# Substitutions in a nanobody against a DUF192 domain-containing protein

Target, a DUF192 domain-containing protein from Bdellovibrionales (possibly one domain of it): MCLSLSFTICLAAEPQVIFSKKKIRLAGKILTVEIAETEEQHERGLMFREKLHPNEGMLFVFADQQTRSFWMKNTIINLSIGYFDKDRKLVDIQEMKAVTSIIQQDLPAYPSKAPAMYALEMSEGWFQKNKVKLGTSFQLL

Starting nanobody: QVQLQESGGGLVQAGGSLRLSCAVSGIIVSEALSYWYRQAPGKQRELVAIITSDGRTIYADSAKGRFTISRDNTKNTVYLQMDNLKPEDTAVYYCNALKDDREYWGQGTQVTVSS

Everything below, structures and binding outcomes alike, is predicted from computed models of the two proteins together, not measured; residues are numbered sequentially along each chain shown.

1. The starting design is the first current lead. In its CDR1, Leu33 lies against the target's Phe48 and Glu50; in CDR2, Ser53 hydrogen-bonds to Glu50 through both its backbone and its side chain. What does Leu33Thr/Ser53Gly do? Prediction: the double substitution comes out far behind, and the starting design remains the lead. Thr33 is smaller and more polar than leucine, and Gly53 has no side chain to hydrogen-bond with. Either loss could plausibly hurt, but the new interface is not modelled confidently, and the pair cannot say which matters more.

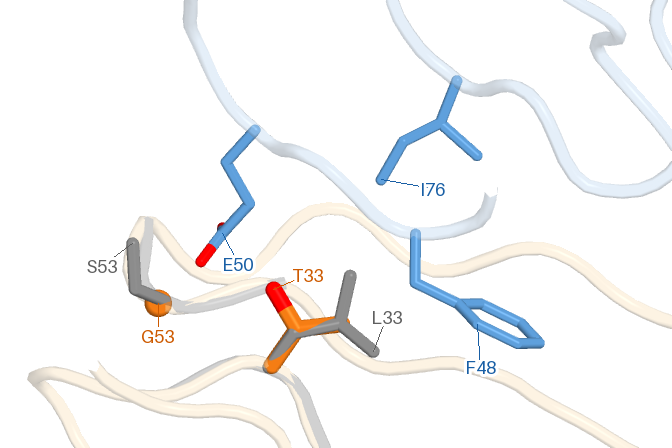
Leu33Thr/Ser53Gly laid onto the earlier pose, with old side chains in gray, new ones in orange and the target's Phe48, Glu50 and Ile76 in blue. Throughout, dashed lines are the polar contacts of just the one model drawn; the discussion ignores those that don't recur across predictions.

2. Two nonpolar side chains are exchanged for other nonpolar ones: Ile58 in CDR2, which touches the target's Ile76 and Ser101, and Leu98 in CDR3, which rests on Phe48. How does Ile58Val/Leu98Phe fare on the starting design? Prediction: roughly level with the current lead, which stays in place. The smaller Val58 keeps Ser101 but loses Ile76, while the larger Phe98 keeps Phe48 and reaches Arg49. Some framework packing by Arg45 and Trp105 also disappears. Gains and losses may offset each other, though the pair leaves that unproven.

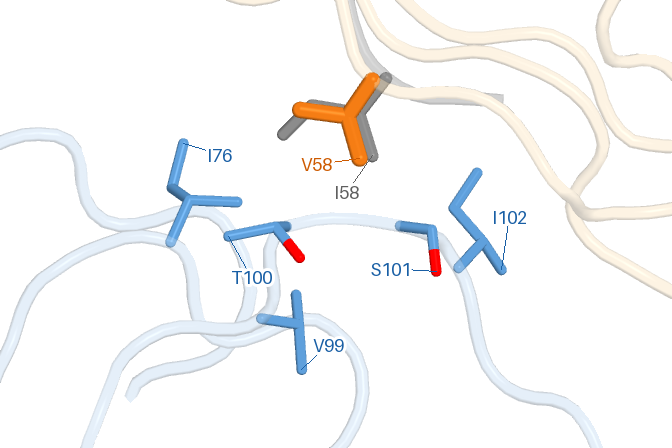
The Ile58Val substitution beside the target's Ile76, Val99, Thr100, Ser101 and Ile102.

3. Can another nonpolar side chain stand in for Leu33 against the target's Phe48 and Glu50? The substitution is Leu33Met, alone, on the starting design. Prediction: predicted binding is far weaker, so the lead does not change. Methionine is also hydrophobic, so greasiness alone does not seem to satisfy this spot; its longer, unbranched shape may fit less well. That is only an inference, because the model gives no dependable placement for Met33.

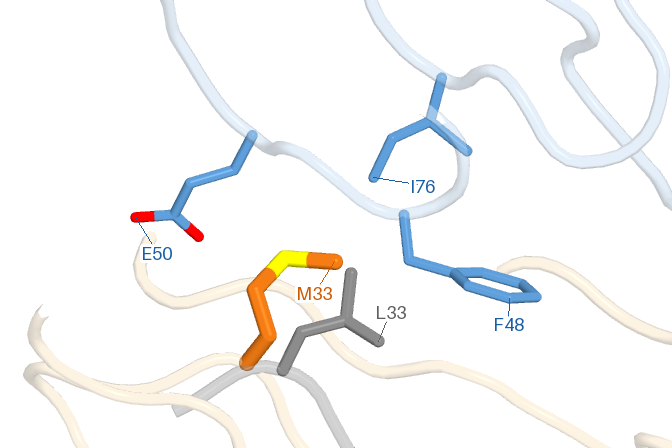
The Leu33Met substitution near the target's Phe48, Glu50 and Ile76.

4. What does the Ser53 side chain contribute by itself? Ser53Gly removes it from the starting design and leaves everything else alone. Prediction: the design is inferior by a wide margin, and the lead holds. Ser53 had met the target's Glu50 with a side-chain hydrogen bond as well as a backbone one. Glycine cannot make the first, which probably contributes to the drop. Whether the backbone bond survives is unclear, since the modelled interface is uncertain.

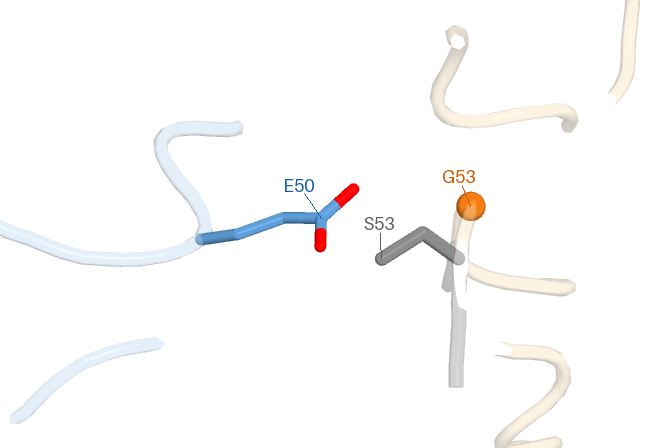
The Ser53Gly substitution facing the target's Glu50.

5. Would a positive charge opposite the target's Glu50 help, combined with a reshaped nonpolar side chain nearby? The starting design receives Ser53Lys/Ile58Leu, both in CDR2. Prediction: predicted affinity decreases, and the starting design is still the lead. Lys53 keeps the backbone hydrogen bond and lies against Glu50, but the serine side chain's hydrogen bond is gone and no salt bridge appears. Leu58 keeps Ile76 and trades Ser101 for Val99 and Thr100. Contacts from Tyr35, Arg45 and Trp105 also drop out, so the cause is not settled here.

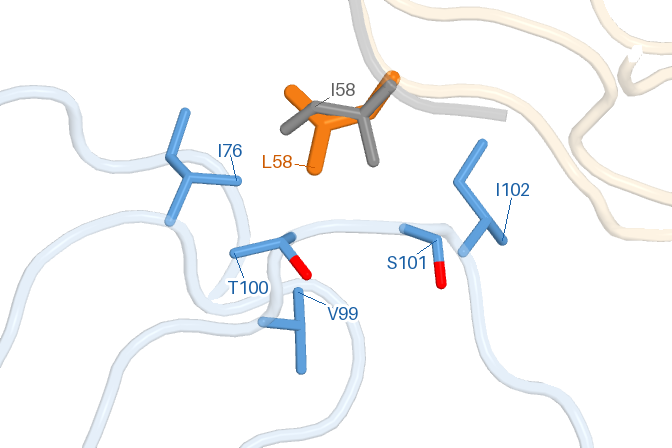
Ile58Leu, from the design that also carries Ser53Lys, beside the target's Ile76, Val99, Thr100, Ser101 and Ile102.

6. Tyr59, in CDR2, meets the target's Ile102 backbone to backbone. Does its large aromatic side chain matter? Tyr59Gly takes it off the starting design. Prediction: almost no change, so the lead is kept. Gly59 retains the same backbone hydrogen bond, and the binder's Asp61 gains hydrogen bonds to Ser101 and Ile102. The likely reading is that position 59 contributes mainly through its backbone.

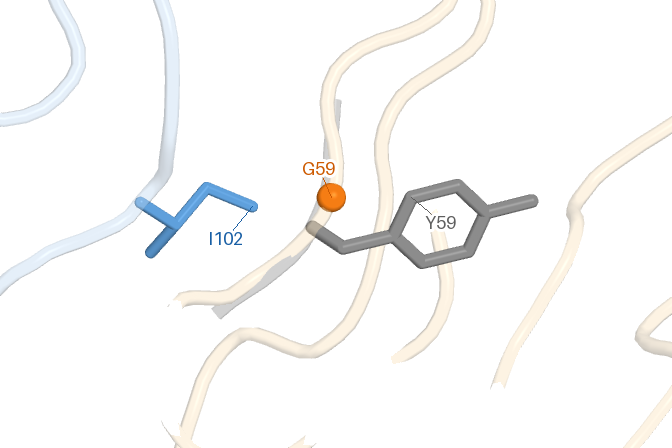
The Tyr59Gly substitution next to the target's Ile102.

7. What does Ile58Leu do alone, with Ser53 left intact on the starting design? Prediction: this design comes out ahead and becomes the current lead. The side chain at 58 gives up Ile76 but gains Val99 and Thr100 while keeping Ser101. Leucine is the same size as isoleucine but branches differently, which may suit this stretch of loop better. It also points to Lys53 as the liability in the earlier pairing with Leu58.

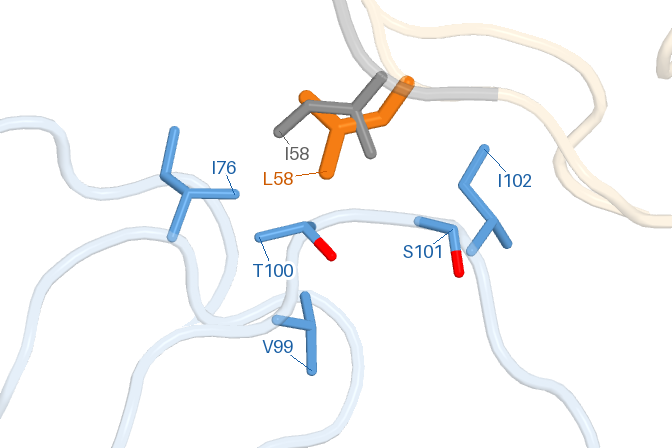
The Ile58Leu substitution among the target's Ile76, Val99, Thr100, Ser101 and Ile102.

8. Arginine is now placed at two CDR2 positions of the lead, which carries Leu58. What does Ser53Arg/Tyr59Arg do near the target's Glu50 and Ile102? Prediction: predicted binding is much weaker, and the Leu58 design remains in front. This happens even though Arg53 forms a salt bridge with Glu50 and keeps the backbone hydrogen bond, and Arg59 keeps its own to Ile102. The serine side chain's hydrogen bond is lost, as is packing by Tyr35 and Trp105. The contacts do not fully explain so large a fall, nor does the pair divide the blame.

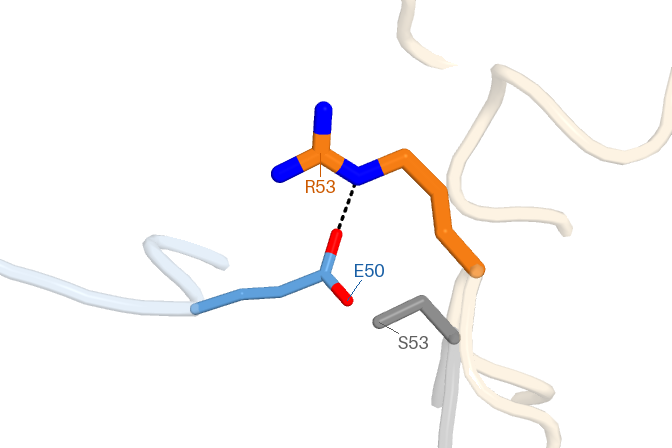
The Ser53Arg substitution facing the target's Glu50.

9. How does the lead respond to Ser53Pro/Leu58Ile, which puts a rigid ring opposite Glu50 and returns position 58 to its original isoleucine? Prediction: it falls far behind, leaving the lead unchanged. This design is simply the starting nanobody plus Pro53, and the starting nanobody trailed the lead less severely, so proline is the chief suspect. It lacks serine's hydroxyl, a reasonable partial explanation, but the new contacts cannot be read with confidence.

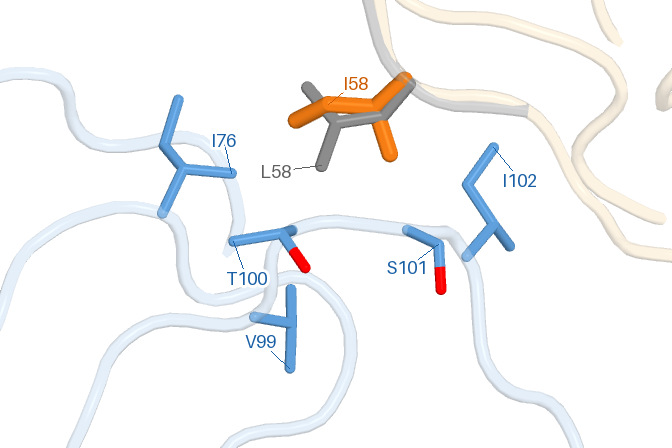
Leu58Ile, from the design that also carries Ser53Pro, laid onto the earlier pose beside the target's Ile76, Val99, Thr100, Ser101 and Ile102.

10. Thr52, also in CDR2, has only slight contact with the target's Glu50 and Ile76. What follows from making it a larger amide while stripping the neighboring side chain, as Thr52Asn/Ser53Gly on the lead? Prediction: the result is inferior by a large margin, and the lead survives. Gly53 again removes the side-chain hydrogen bond to Glu50, and that substitution alone was enough for a large drop in the starting design. The effect of Asn52 therefore stays hidden, with no reliable interface to consult.

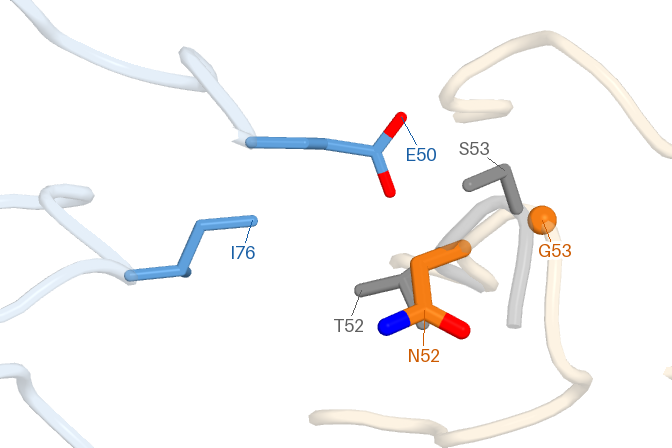
Thr52Asn/Ser53Gly laid onto the earlier pose near the target's Glu50 and Ile76.

11. Could an aromatic ring serve at position 33, against Phe48 and Glu50? The lead takes Leu33Tyr/Arg102Ser; Arg102, in CDR3, only grazes the target's Gln16. Prediction: predicted affinity decreases sharply, and the lead stands. Tyr33 is bulkier than leucine and adds a hydroxyl, so a poor fit is plausible. Arg102 had little contact to lose, but its share is untested, and the model does not settle on a clear interface.

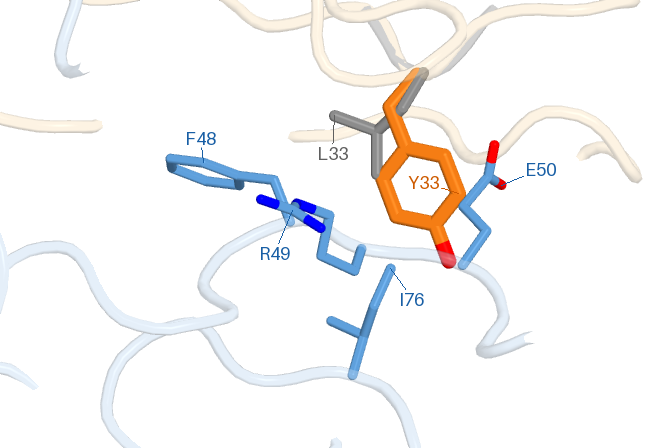
Leu33Tyr, from the design that also carries Arg102Ser, laid onto the earlier pose near the target's Phe48, Arg49, Glu50 and Ile76.

12. Tyr35 in CDR1 and Ile50 in CDR2 both touch the target's Phe48, and Ile50 also reaches Ile102. What does Tyr35Met/Ile50Val do to the lead? Prediction: the two designs are about equal, so the lead is not replaced. Met35 still covers Phe48. Val50, one carbon smaller, has only faint contact with Phe48 and Ile102, and the framework's Ala60 loses its packing on Ile102. The score barely registers these losses; whether Met35 compensates for them is unknown.

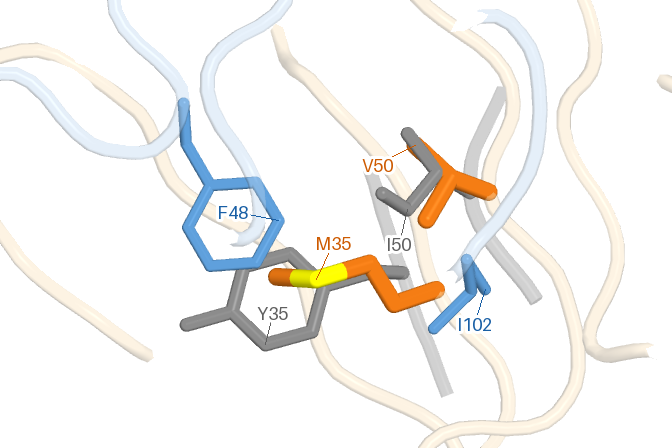
Tyr35Met/Ile50Val beside the target's Phe48 and Ile102.

13. In CDR3, Leu98 rests on Phe48, while Asp101 forms a salt bridge with the target's Arg49 and sits near its like-charged Glu34. What does Leu98Ile/Asp101Glu do to the lead? Prediction: the new design is superior by the score and takes over as the current lead, now with Leu58, Ile98 and Glu101. Ile98 keeps Phe48. The longer Glu101 keeps the salt bridge and adds packing on Arg49, though Glu34 is still close. The extra packing may help, but the gain belongs to the pair.

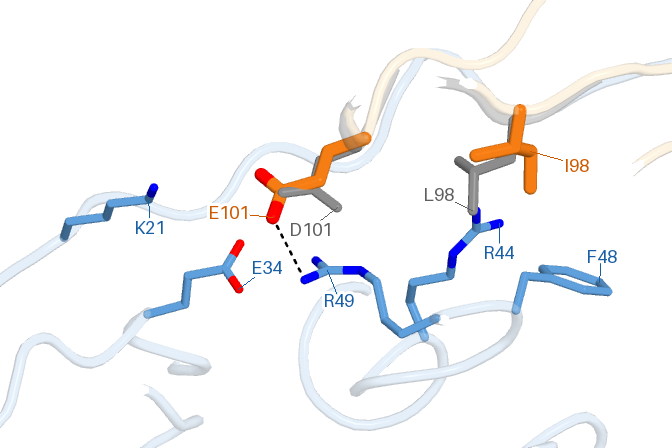
Leu98Ile/Asp101Glu near the target's Lys21, Glu34, Arg44, Phe48 and Arg49.

14. Next, Tyr35Met/Glu101Asp is applied to that lead, bringing methionine back to position 35 and restoring the original aspartate at 101. Which way does it go? Prediction: predicted binding is stronger, and this design becomes the current lead, carrying Met35, Leu58, Ile98 and Asp101. Met35 holds the contact with Phe48. Asp101 keeps the salt bridge with Arg49 but gives up the packing, and the close approach to Glu34 is no longer seen. Easing that like-charge contact might help, but the pair does not isolate it.

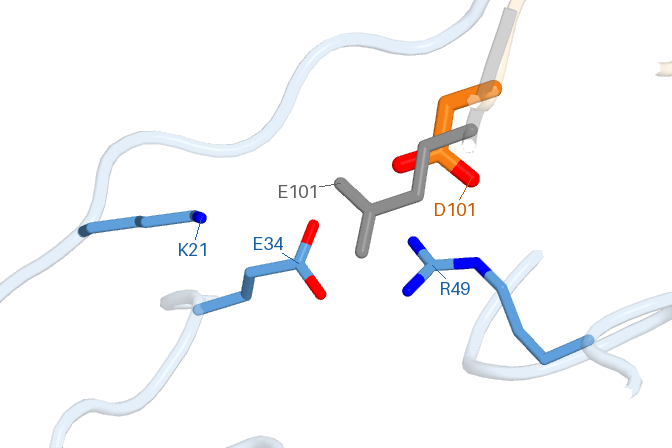
The Glu101Asp substitution near the target's Lys21, Glu34 and Arg49.

15. Leu58 in the lead now touches Ile76, Val99, Thr100 and Ser101. Can a larger aromatic side chain cover the same ground, as Leu58Tyr? Prediction: it drops far behind, and the lead keeps its place. Tyr58 touches only Ile76, and a new hydrogen bond from the binder's Asp61 to Ser101 does not make up the difference. The bulkier, more polar tyrosine probably fits this nonpolar contact poorly.

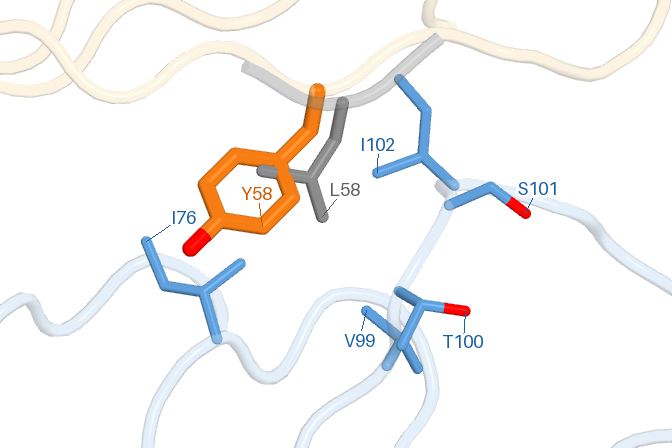
The Leu58Tyr substitution beside the target's Ile76, Val99, Thr100, Ser101 and Ile102.

The best design overall is the starting nanobody with Tyr35Met/Ile58Leu/Leu98Ile, and its predicted binding is far stronger than the start's.

Final design: QVQLQESGGGLVQAGGSLRLSCAVSGIIVSEALSMWYRQAPGKQRELVAIITSDGRTLYADSAKGRFTISRDNTKNTVYLQMDNLKPEDTAVYYCNAIKDDREYWGQGTQVTVSS

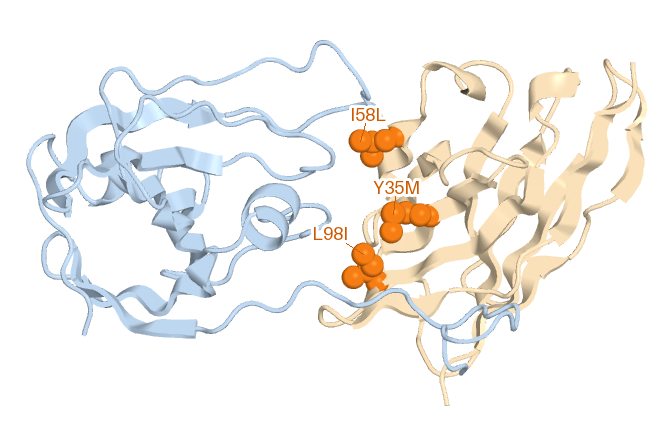
The whole final complex, with the target in pale blue, the binder in pale orange and the side chains that differ from the start as orange spheres.

What does this target want from a binder? The predictions favor a nonpolar patch against Phe48, flanked by precise polar contacts. Position 33 is the strictest part of that patch: leucine is favored, while methionine alone, and threonine and tyrosine in pairs, all fall far behind. Position 35 accepts methionine, and position 98 accepts isoleucine, though both were tested only in company. Position 58 favors leucine, which spreads over the loop from Ile76 to Ser101; tyrosine there is best avoided.

Opposite Glu50, the predictions favor keeping Ser53, small and able to hydrogen-bond. Glycine loses badly by itself, and every design with lysine, arginine or proline there also falls behind, so an opposite charge is no substitute. At position 59 the backbone appears to matter more than the side chain, since glycine is tolerated. At position 101, an acid that pairs with Arg49 is a sensible choice, but the choice between aspartate and glutamate remains open, because each arrived alongside another substitution.